The target was a phage tail protein from Gammaproteobacteria, or possibly one domain of it.

Target sequence: MKIFARKGELITDLLFKQTGQDSDQLEIEFYRLNPHVRGDVFTADTNVHIPEISTVKSTQSVTRSWD

Starting antibody Fv, numbered sequentially along each chain: VH: DVQLVESGGGLVQPGGSRKLSCSASGFTFSRSEMHWVRQAPEKGLEWVAYILGGGGASYYADTVKGRFTISRDDPKNTLFLQMTSLRSEDTAMYYCVREDQGGGEDYLDFWGQGTTLTVSS VL: DIVMTQATSSVPVTPGESVSISCRSSKSILAINGVNFLYWFLQRPGQSPQLLIYRASTRFSGVPDRFSGSGSGTAFTLTISRLEAEDVGVYYCMQTHYDPYTFGAGTKLELK

A model of the two together, with the target as the first chain:
């Protein structure tokens, strides 16, 4: 998803406004998708790509065979 | 001056493969989000794929997902579209398009002249 | 996928008149911070598309002021005042808020 960031916004505030979350994983992925963004604050108005949040939990079903 | 020059089109049989190239100059290619957009004969525009700057992620239209791969060679200022399992509906003019990330606005502001792919037996 | 609908496929025009072209999205493309990710392009006969309007209403650099965009959310309009013969061609709207990016089918302006 592409959205607009204003100069002076914190990256974490934008991510929380858009997604309702503030996780380190979301921040890491954000910077990977937006290589033009540096630091913790937008230094100019810019468009950014917002990461999709994975909600898929790894379900661990353990079936053991004896030996 | 900004330039985008597509190449690699031509005639291909159904099921075949082709790699399109786009040579870029006059701007910082490695920072730009790059796109392929196609236009079938006497039809409208269809977005195909984009690739983010800085070795970034790619995204594809559903009509090409799994068959096409967008890539870039930033040292050579070149964008690619590797196409496989080609179908007649892939027949189109393919445009290379720049999206400028500067100034806080994204523009699909420069379009190449296009290269024509014809998928026919 | 977001469907962009340009209900009118062709409009016969006369130089000097005003014309409006509509575009509707199947879902709101109004993003946070109040930006509509809606573009207008013109493709003149035999040419590549060129950008006219971005963010629904902002003219791209060098685009004459007779071109204006309006609308928000799901409904958008491109208006051409005092139309010139060189304004003929196919007009496309495009959204870039949701992946995949999608175009309208186009509206052709042609001289009567």
């Amino acid at each position: 998803m592409k959205i607009f960031a204003r100069k002076g916004e914190l990256i974490t505030d934008l991510l929380f406004k858009q997604t309702g979350q503030d996780s380190d994983q979301l921040e890491i992925e954000f910077y990977r998708l937006n290589p033009h963004v540096r630091g913790d604050v937008f230094t100019a108005d810019t468009n950014v790509h917002i990461p999709e949040i994975s909600t898929v939990k790894s379900t661990q079903s353990v079936t053991r065979s004896w030996d | 001056d900004v330039q985008l020059v597509e190449s690699g089109g031509g005639l291909v049989q159904p099921g075949g493969s082709r790699k399109l190239s786009c040579s870029a100059s006059g701007f910082t290619f490695s920072r730009s989000e790059m796109h392929w957009v196609r236009q079938a004969p006497e039809k409208g525009l269809e977005w195909v794929a984009y690739i983010l700057g800085g070795g970034g992620a790619s995204y594809y239209a559903d009509t090409v997902k799994g068959r096409f791969t967008i890539s870039r060679d930033d040292p050579k200022n070149t964008l690619f579209l590797q196409m496989t399992s080609l179908r007649s509906e892939d027949t189109a003019m393919y445009y290379c398009v720049r999206e400028d990330q500067g100034g806080g606005e994204d523009y699909l502001d420069f379009w190449g002249q296009g290269t024509t792919l014809t998928v026919s037996s | 996928d977001i469907v962009m609908t340009q209900a009118t496929s062709s409009v016969p025009v006369t130089p000097g008149e005003s014309v409006s072209i509509s575009c509707r999205s199947s879902k709101s493309i109004l993003a946070i911070n109040g930006v509509n990710f809606l573009y207008w392009f013109l493709q003149r006969p035999g040419q590549s598309p060129q950008l006219l309007i971005y963010r629904a209403s902002t003219r791209f650099s060098g685009v004459p002021d007779r071109f204006s965009g309006s609308g928000s959310g799901t409904a958008f309009t491109l208006t051409i005042s005092r139309l010139e013969a060189e304004d003929v061609g196919v007009y496309y709207c495009m959204q870039t808020h949701y992946d995949p990016y999608t175009f309208g089918a186009g509206t052709k302006l042609e001289l009567k």

All structures and outcomes here were computed rather than measured, so each verdict on binding is a prediction.

For this binder, light A31D was predicted to help binding. Light Ala31, in CDR-L1, had packed against target Ile3. Aspartate kept that contact and added a hydrogen bond to the backbone of target Phe4, a plausible source of the gain, since a carboxylate can accept a bond from an exposed strand edge where a methyl group cannot.

Other contacts shifted too. Heavy Glu33 gained a salt bridge to target Lys2, and heavy Asp106 rearranged its hydrogen bonds around target Thr46 and Asn47. Light Ile32 lost its packing on target Ile3, and light Asn33 lost a hydrogen bond to target Arg6. This variant became the parent sequence.

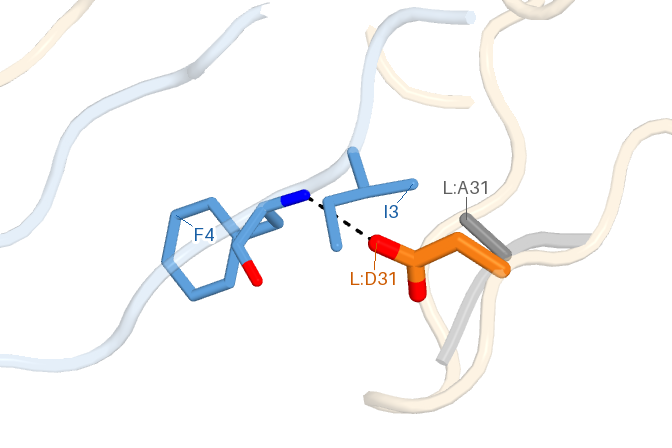
Light A31D beside target Ile3 and Phe4, with the old side chain in gray, the new one in orange and target residues in blue. Dashes in these pictures mark polar contacts in a single prediction; a bond that most other predictions lack is treated as absent in the text.

For light D31M+V35Y, the computed result was a large loss of binding relative to the parent sequence. Light Asp31 had bonded to the backbone of target Phe4, while light Val35 packed against the same residue. Methionine cannot replace that bond, and tyrosine needs much more room than valine. The variant could not be placed reliably on the target, however, so its contacts were unknown and neither mutation could be singled out.

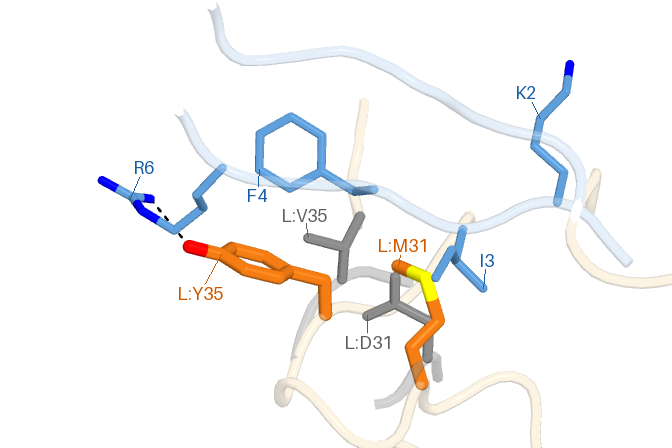
Light D31M+V35Y with target Lys2, Ile3, Phe4 and Arg6.

With heavy D106G, predicted affinity stayed about level with the parent sequence. Heavy Asp106, in CDR-H3, had hydrogen-bonded to target Thr46 and Asn47 and packed on the latter. Glycine made no lasting contact, and heavy Gln101 also lost its packing on target His36. These interactions apparently contributed little overall, perhaps because polar groups there could bond with water just as well.

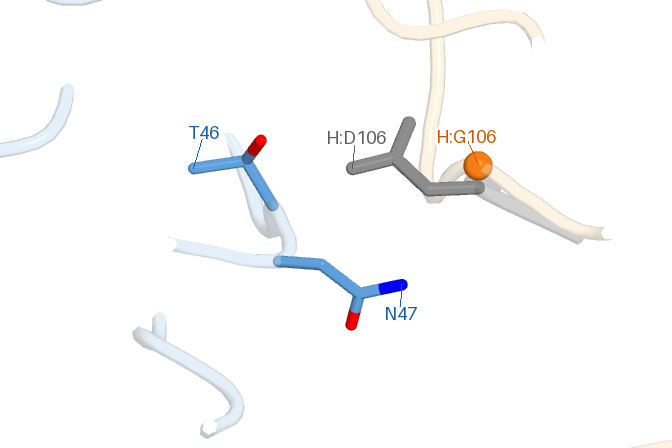
Heavy D106G with target Thr46 and Asn47.

The light V35I variant showed essentially unchanged binding in the prediction. Both valine and isoleucine packed against target Phe4. The extra carbon of this similarly branched, nonpolar side chain seemed to fit without adding anything useful.

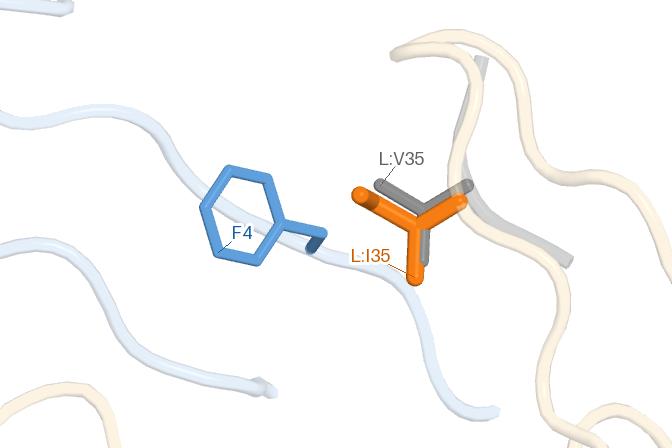
Light V35I beside target Phe4.

With heavy A57G in place, the parent sequence was roughly matched in modelled binding. Heavy Ala57, in CDR-H2, had only grazed target Arg32 and Leu33, and glycine grazed Arg32 alone. Neighboring heavy Gly56 gained a backbone hydrogen bond to target Arg32, but this brought no clear advantage.

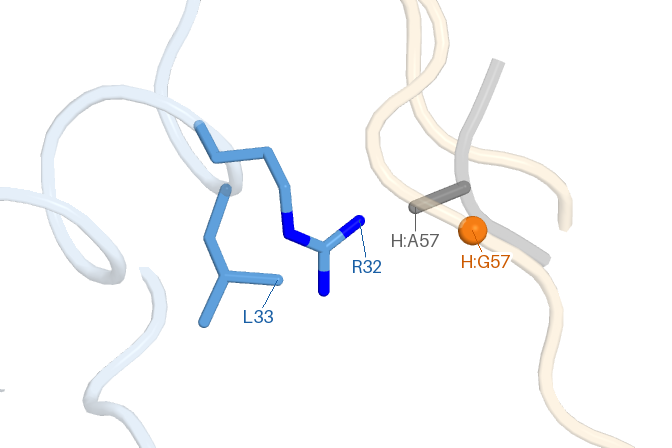
Heavy A57G near target Arg32 and Leu33.

Light I32M+F37I was predicted to bind the target far more loosely than the parent sequence. Light Ile32 had packed on target Lys17, whereas methionine rested on target Gln18. Light Phe37, also in CDR-L1, had lain against target Lys2, Ile3, Phe4 and Asn47, and isoleucine made only faint contact there. Losing a broad aromatic face that spanned neighboring target strands was a likely cost, though the methionine may have contributed.

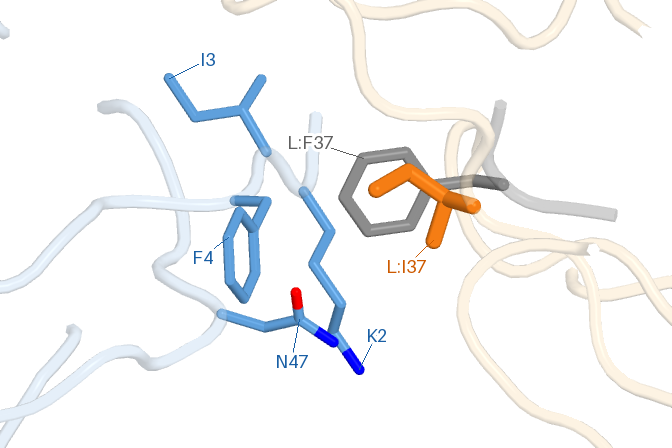
Light F37I with target Lys2, Ile3, Phe4 and Asn47.

For this binder, heavy G54D+Y59V was about neutral for predicted binding. Heavy Gly54 had scarcely reached target Pro35, and aspartate packed against it. Heavy Tyr59 had brushed target Leu33, while valine made no steady contact. Either both CDR-H2 changes mattered little, or a small gain and a small loss cancelled.

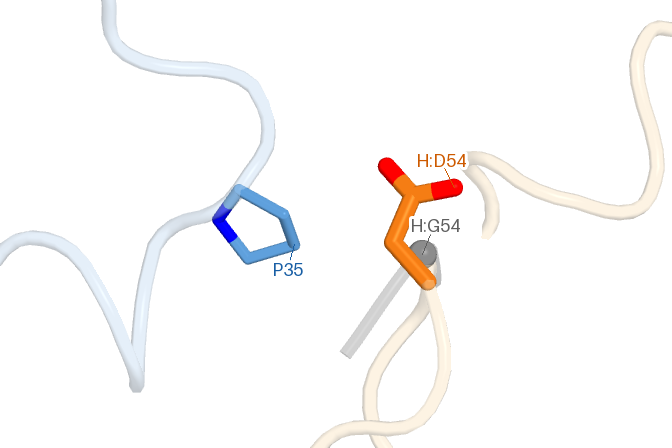
Heavy G54D beside target Pro35.

When light I32T+R55K was modelled, binding fell far below that of the parent sequence. Threonine at light 32 exchanged packing on target Lys17 for a hydrogen bond to target Gln18. Lysine at light 55, in CDR-L2, still packed on target Phe4 as arginine had, and heavy Asp106 lost its hydrogen bonds to target Thr46 and Asn47.

The neutral heavy D106G result argued against those lost bonds as the main cause. Light 32 may have needed a nonpolar surface against the carbon stem of target Lys17, or arginine's flat end may have suited the target Phe4 ring better than lysine did.

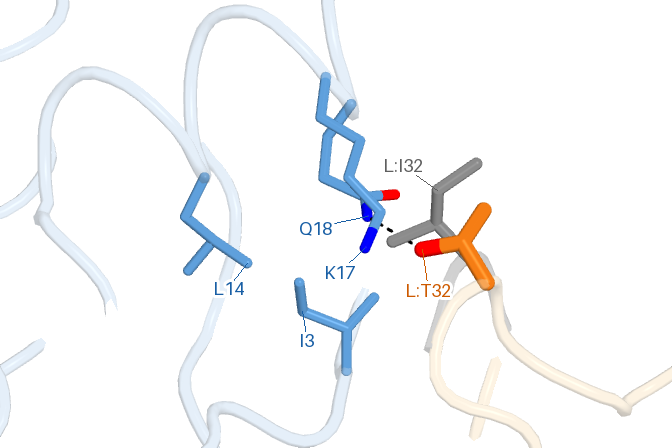
Light I32T with target Ile3, Leu14, Lys17 and Gln18.

With heavy D106E+light I32F, predicted affinity was diminished relative to the parent sequence. Glutamate kept the hydrogen bonds to target Thr46 and Asn47 but no longer packed on Asn47. Phenylalanine at light 32 packed on target Gln18 as well as Lys17. Meanwhile, heavy Glu33 lost its salt bridge to target Lys2, and light Asn33 its hydrogen bond to target Lys17. Since heavy 106 had tolerated even glycine, the bulky ring was the likelier cause, perhaps by nudging the target out of position.

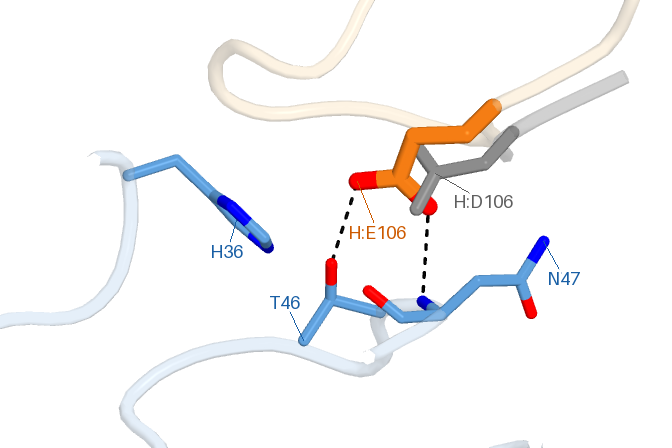
Heavy D106E with target His36, Thr46 and Asn47.

The light V35T variant showed much the same computed binding as the parent sequence. Threonine, close to valine in shape, kept the packing on target Phe4 and added a hydrogen bond to target Arg6. The new bond may only have repaid the cost of taking a hydroxyl out of water.

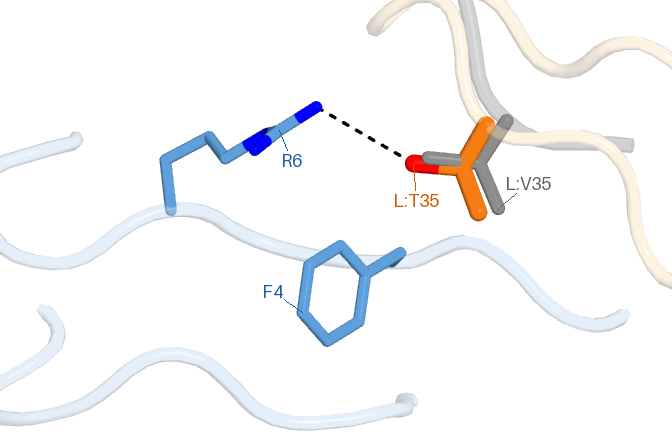
Light V35T with target Phe4 and Arg6.

Against light I32E+V35A, the parent sequence was by far the better predicted binder. Glutamate at light 32 gave up the packing on target Lys17 and hardly reached it or Gln18, forming no salt bridge despite the opposite charges. Alanine at light 35 still packed on target Phe4, while light Tyr98 lost its packing on target Met1. The pattern again suggested that light 32 needed nonpolar contact, although every substitution there had come with a second mutation.

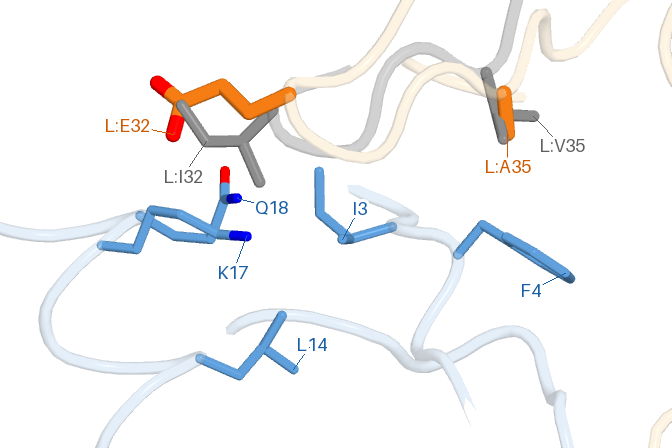
Light I32E+V35A with target Ile3, Phe4, Leu14, Lys17 and Gln18.

Light H97F was expected to bind the target much more loosely. Light His97, in CDR-L3, had packed on target Met1 and bonded to the backbone of target Lys2 through both its own backbone and its side chain. Phenylalanine kept the backbone pairing and extended the packing to target Lys2 and Ile3, but its ring has no nitrogen for hydrogen bonding. The extra packing apparently could not compensate for leaving a target backbone group without its partner.

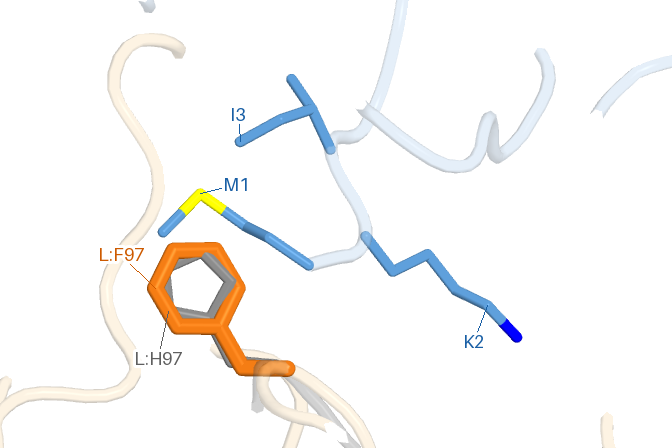
Light H97F with target Met1, Lys2 and Ile3.

For this binder, light F37P hindered predicted binding. Proline retained none of phenylalanine's packing on target Lys2, Ile3, Phe4 and Asn47. This single mutation supported the importance of the aromatic ring, though proline could also have distorted the loop's backbone.

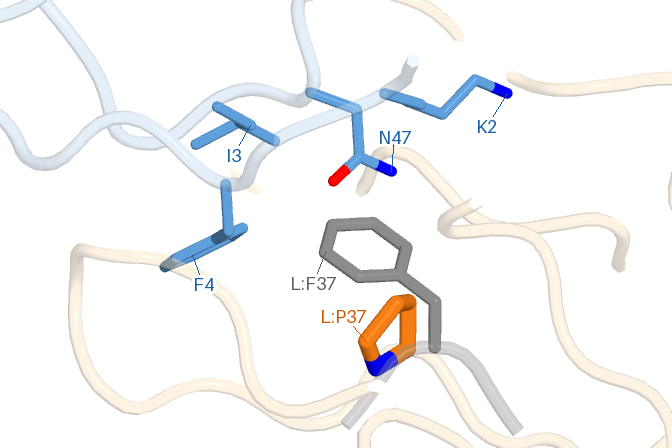
Light F37P with target Lys2, Ile3, Phe4 and Asn47.

For light T96Y, the computed result was near parity with the parent sequence. Light Thr96, in CDR-L3, had only skimmed target Lys2, and the much larger tyrosine merely skimmed Lys2 and Asn47. Heavy Gln101 lost its packing on target His36. Added bulk seemed to offer little when it found no surface to settle against.

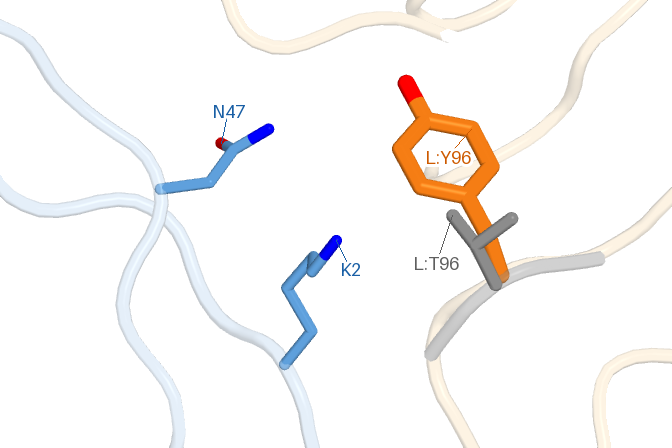
Light T96Y near target Lys2 and Asn47.

With heavy L52I+D106E, predicted affinity improved over the parent sequence. Heavy Leu52, in CDR-H2, had packed on target Leu33 and His49, whereas isoleucine packed on Leu33 and Pro35. Glutamate at heavy 106 hydrogen-bonded to and packed on target Asn47, dropping aspartate's bond to target Thr46 and the bonds involving backbone atoms. Heavy Gly56 gained a backbone hydrogen bond to target Arg32.

Isoleucine's branching may have fitted the nonpolar leucine and proline patch better, but neither mutation was tested alone. Both were carried forward with light A31D as the new parent sequence.

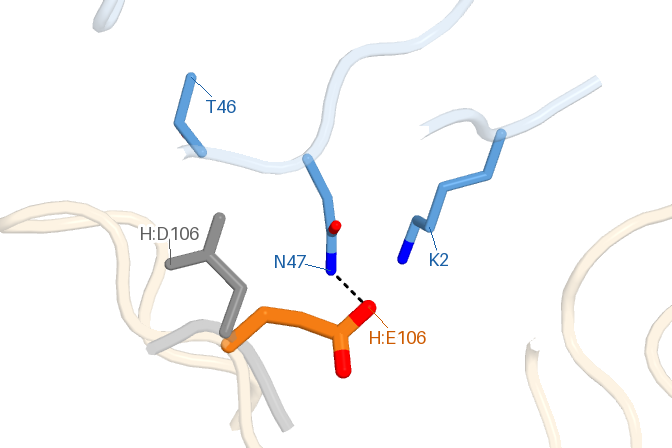
Heavy D106E with target Lys2, Thr46 and Asn47.

The heavy G54D variant showed no clear change in predicted binding from this new parent sequence. Glycine had made no steady contact, and aspartate packed on target Pro35. Proline offers a carboxylate neither a charge nor a hydrogen bond donor, which may explain why the contact added so little.

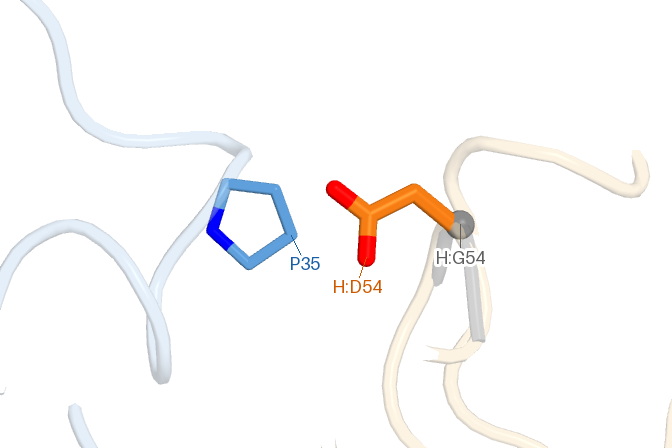
Heavy G54D next to target Pro35.

With heavy A57Y+E106D, the parent sequence was about matched in modelled binding. Tyrosine at heavy 57 packed on target Leu33, which alanine had only grazed. Aspartate at heavy 106 still packed on target Asn47, reached Thr46 again and restored the bonds involving backbone atoms. A tie without the glutamate hinted that heavy Ile52 mattered more in the earlier gain, although the tyrosine could have masked a loss.

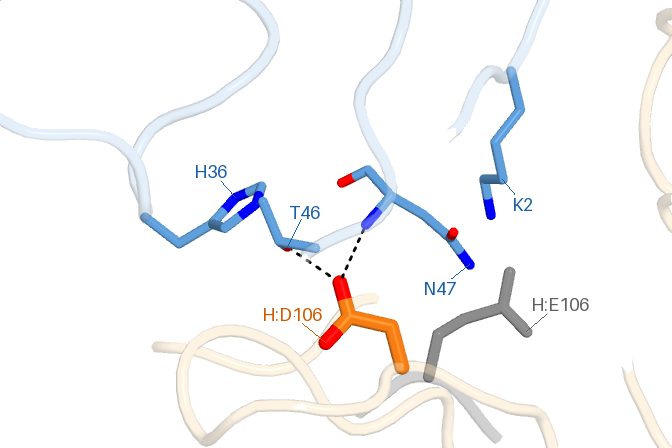
Heavy E106D with target Lys2, His36, Thr46 and Asn47.

The best design overall carried light A31D and heavy L52I+D106E. It was predicted to bind far better than the starting antibody, with a confidently modelled interface.

Final sequence: VH: DVQLVESGGGLVQPGGSRKLSCSASGFTFSRSEMHWVRQAPEKGLEWVAYIIGGGGASYYADTVKGRFTISRDDPKNTLFLQMTSLRSEDTAMYYCVREDQGGGEEYLDFWGQGTTLTVSS VL: DIVMTQATSSVPVTPGESVSISCRSSKSILDINGVNFLYWFLQRPGQSPQLLIYRASTRFSGVPDRFSGSGSGTAFTLTISRLEAEDVGVYYCMQTHYDPYTFGAGTKLELK

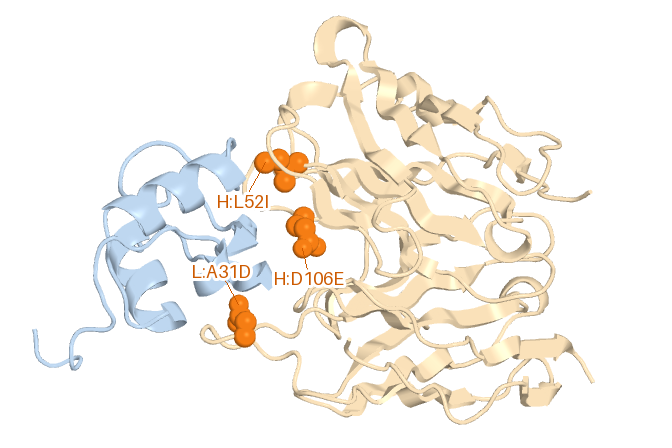
The whole final complex, with the target in pale blue, the binder in pale orange and side chains that differ from the start as orange spheres.

The predictions favored a binder that gripped the target's first strand, from Met1 to Phe4, with both backbone hydrogen bonds and close packing. The best-supported choices were aspartate at light 31 and histidine at light 97 to bond with that backbone, and an aromatic ring at light 37 to cover the strand and target Asn47. Paired mutations suggested keeping isoleucine at light 32 against target Lys17 and, less certainly, arginine at light 55 against target Phe4. Light 35 accepted valine, isoleucine or threonine.

On the heavy chain, the favored design set Ile52 against target Leu33 and Pro35, and Glu106 against target Asn47. It also met target Lys2 with heavy Glu33 and Glu99, and target His49 with heavy Glu33 and Tyr50, though these positions were never varied. Heavy 54, 57, 59 and 106 and light 96 appeared tolerant, and extra contacts there gave no clear gain by themselves. The predictions weighed against trading a hydrogen bond to the first strand for nonpolar bulk, removing the ring at light 37, or putting a polar or bulkier side chain at light 32.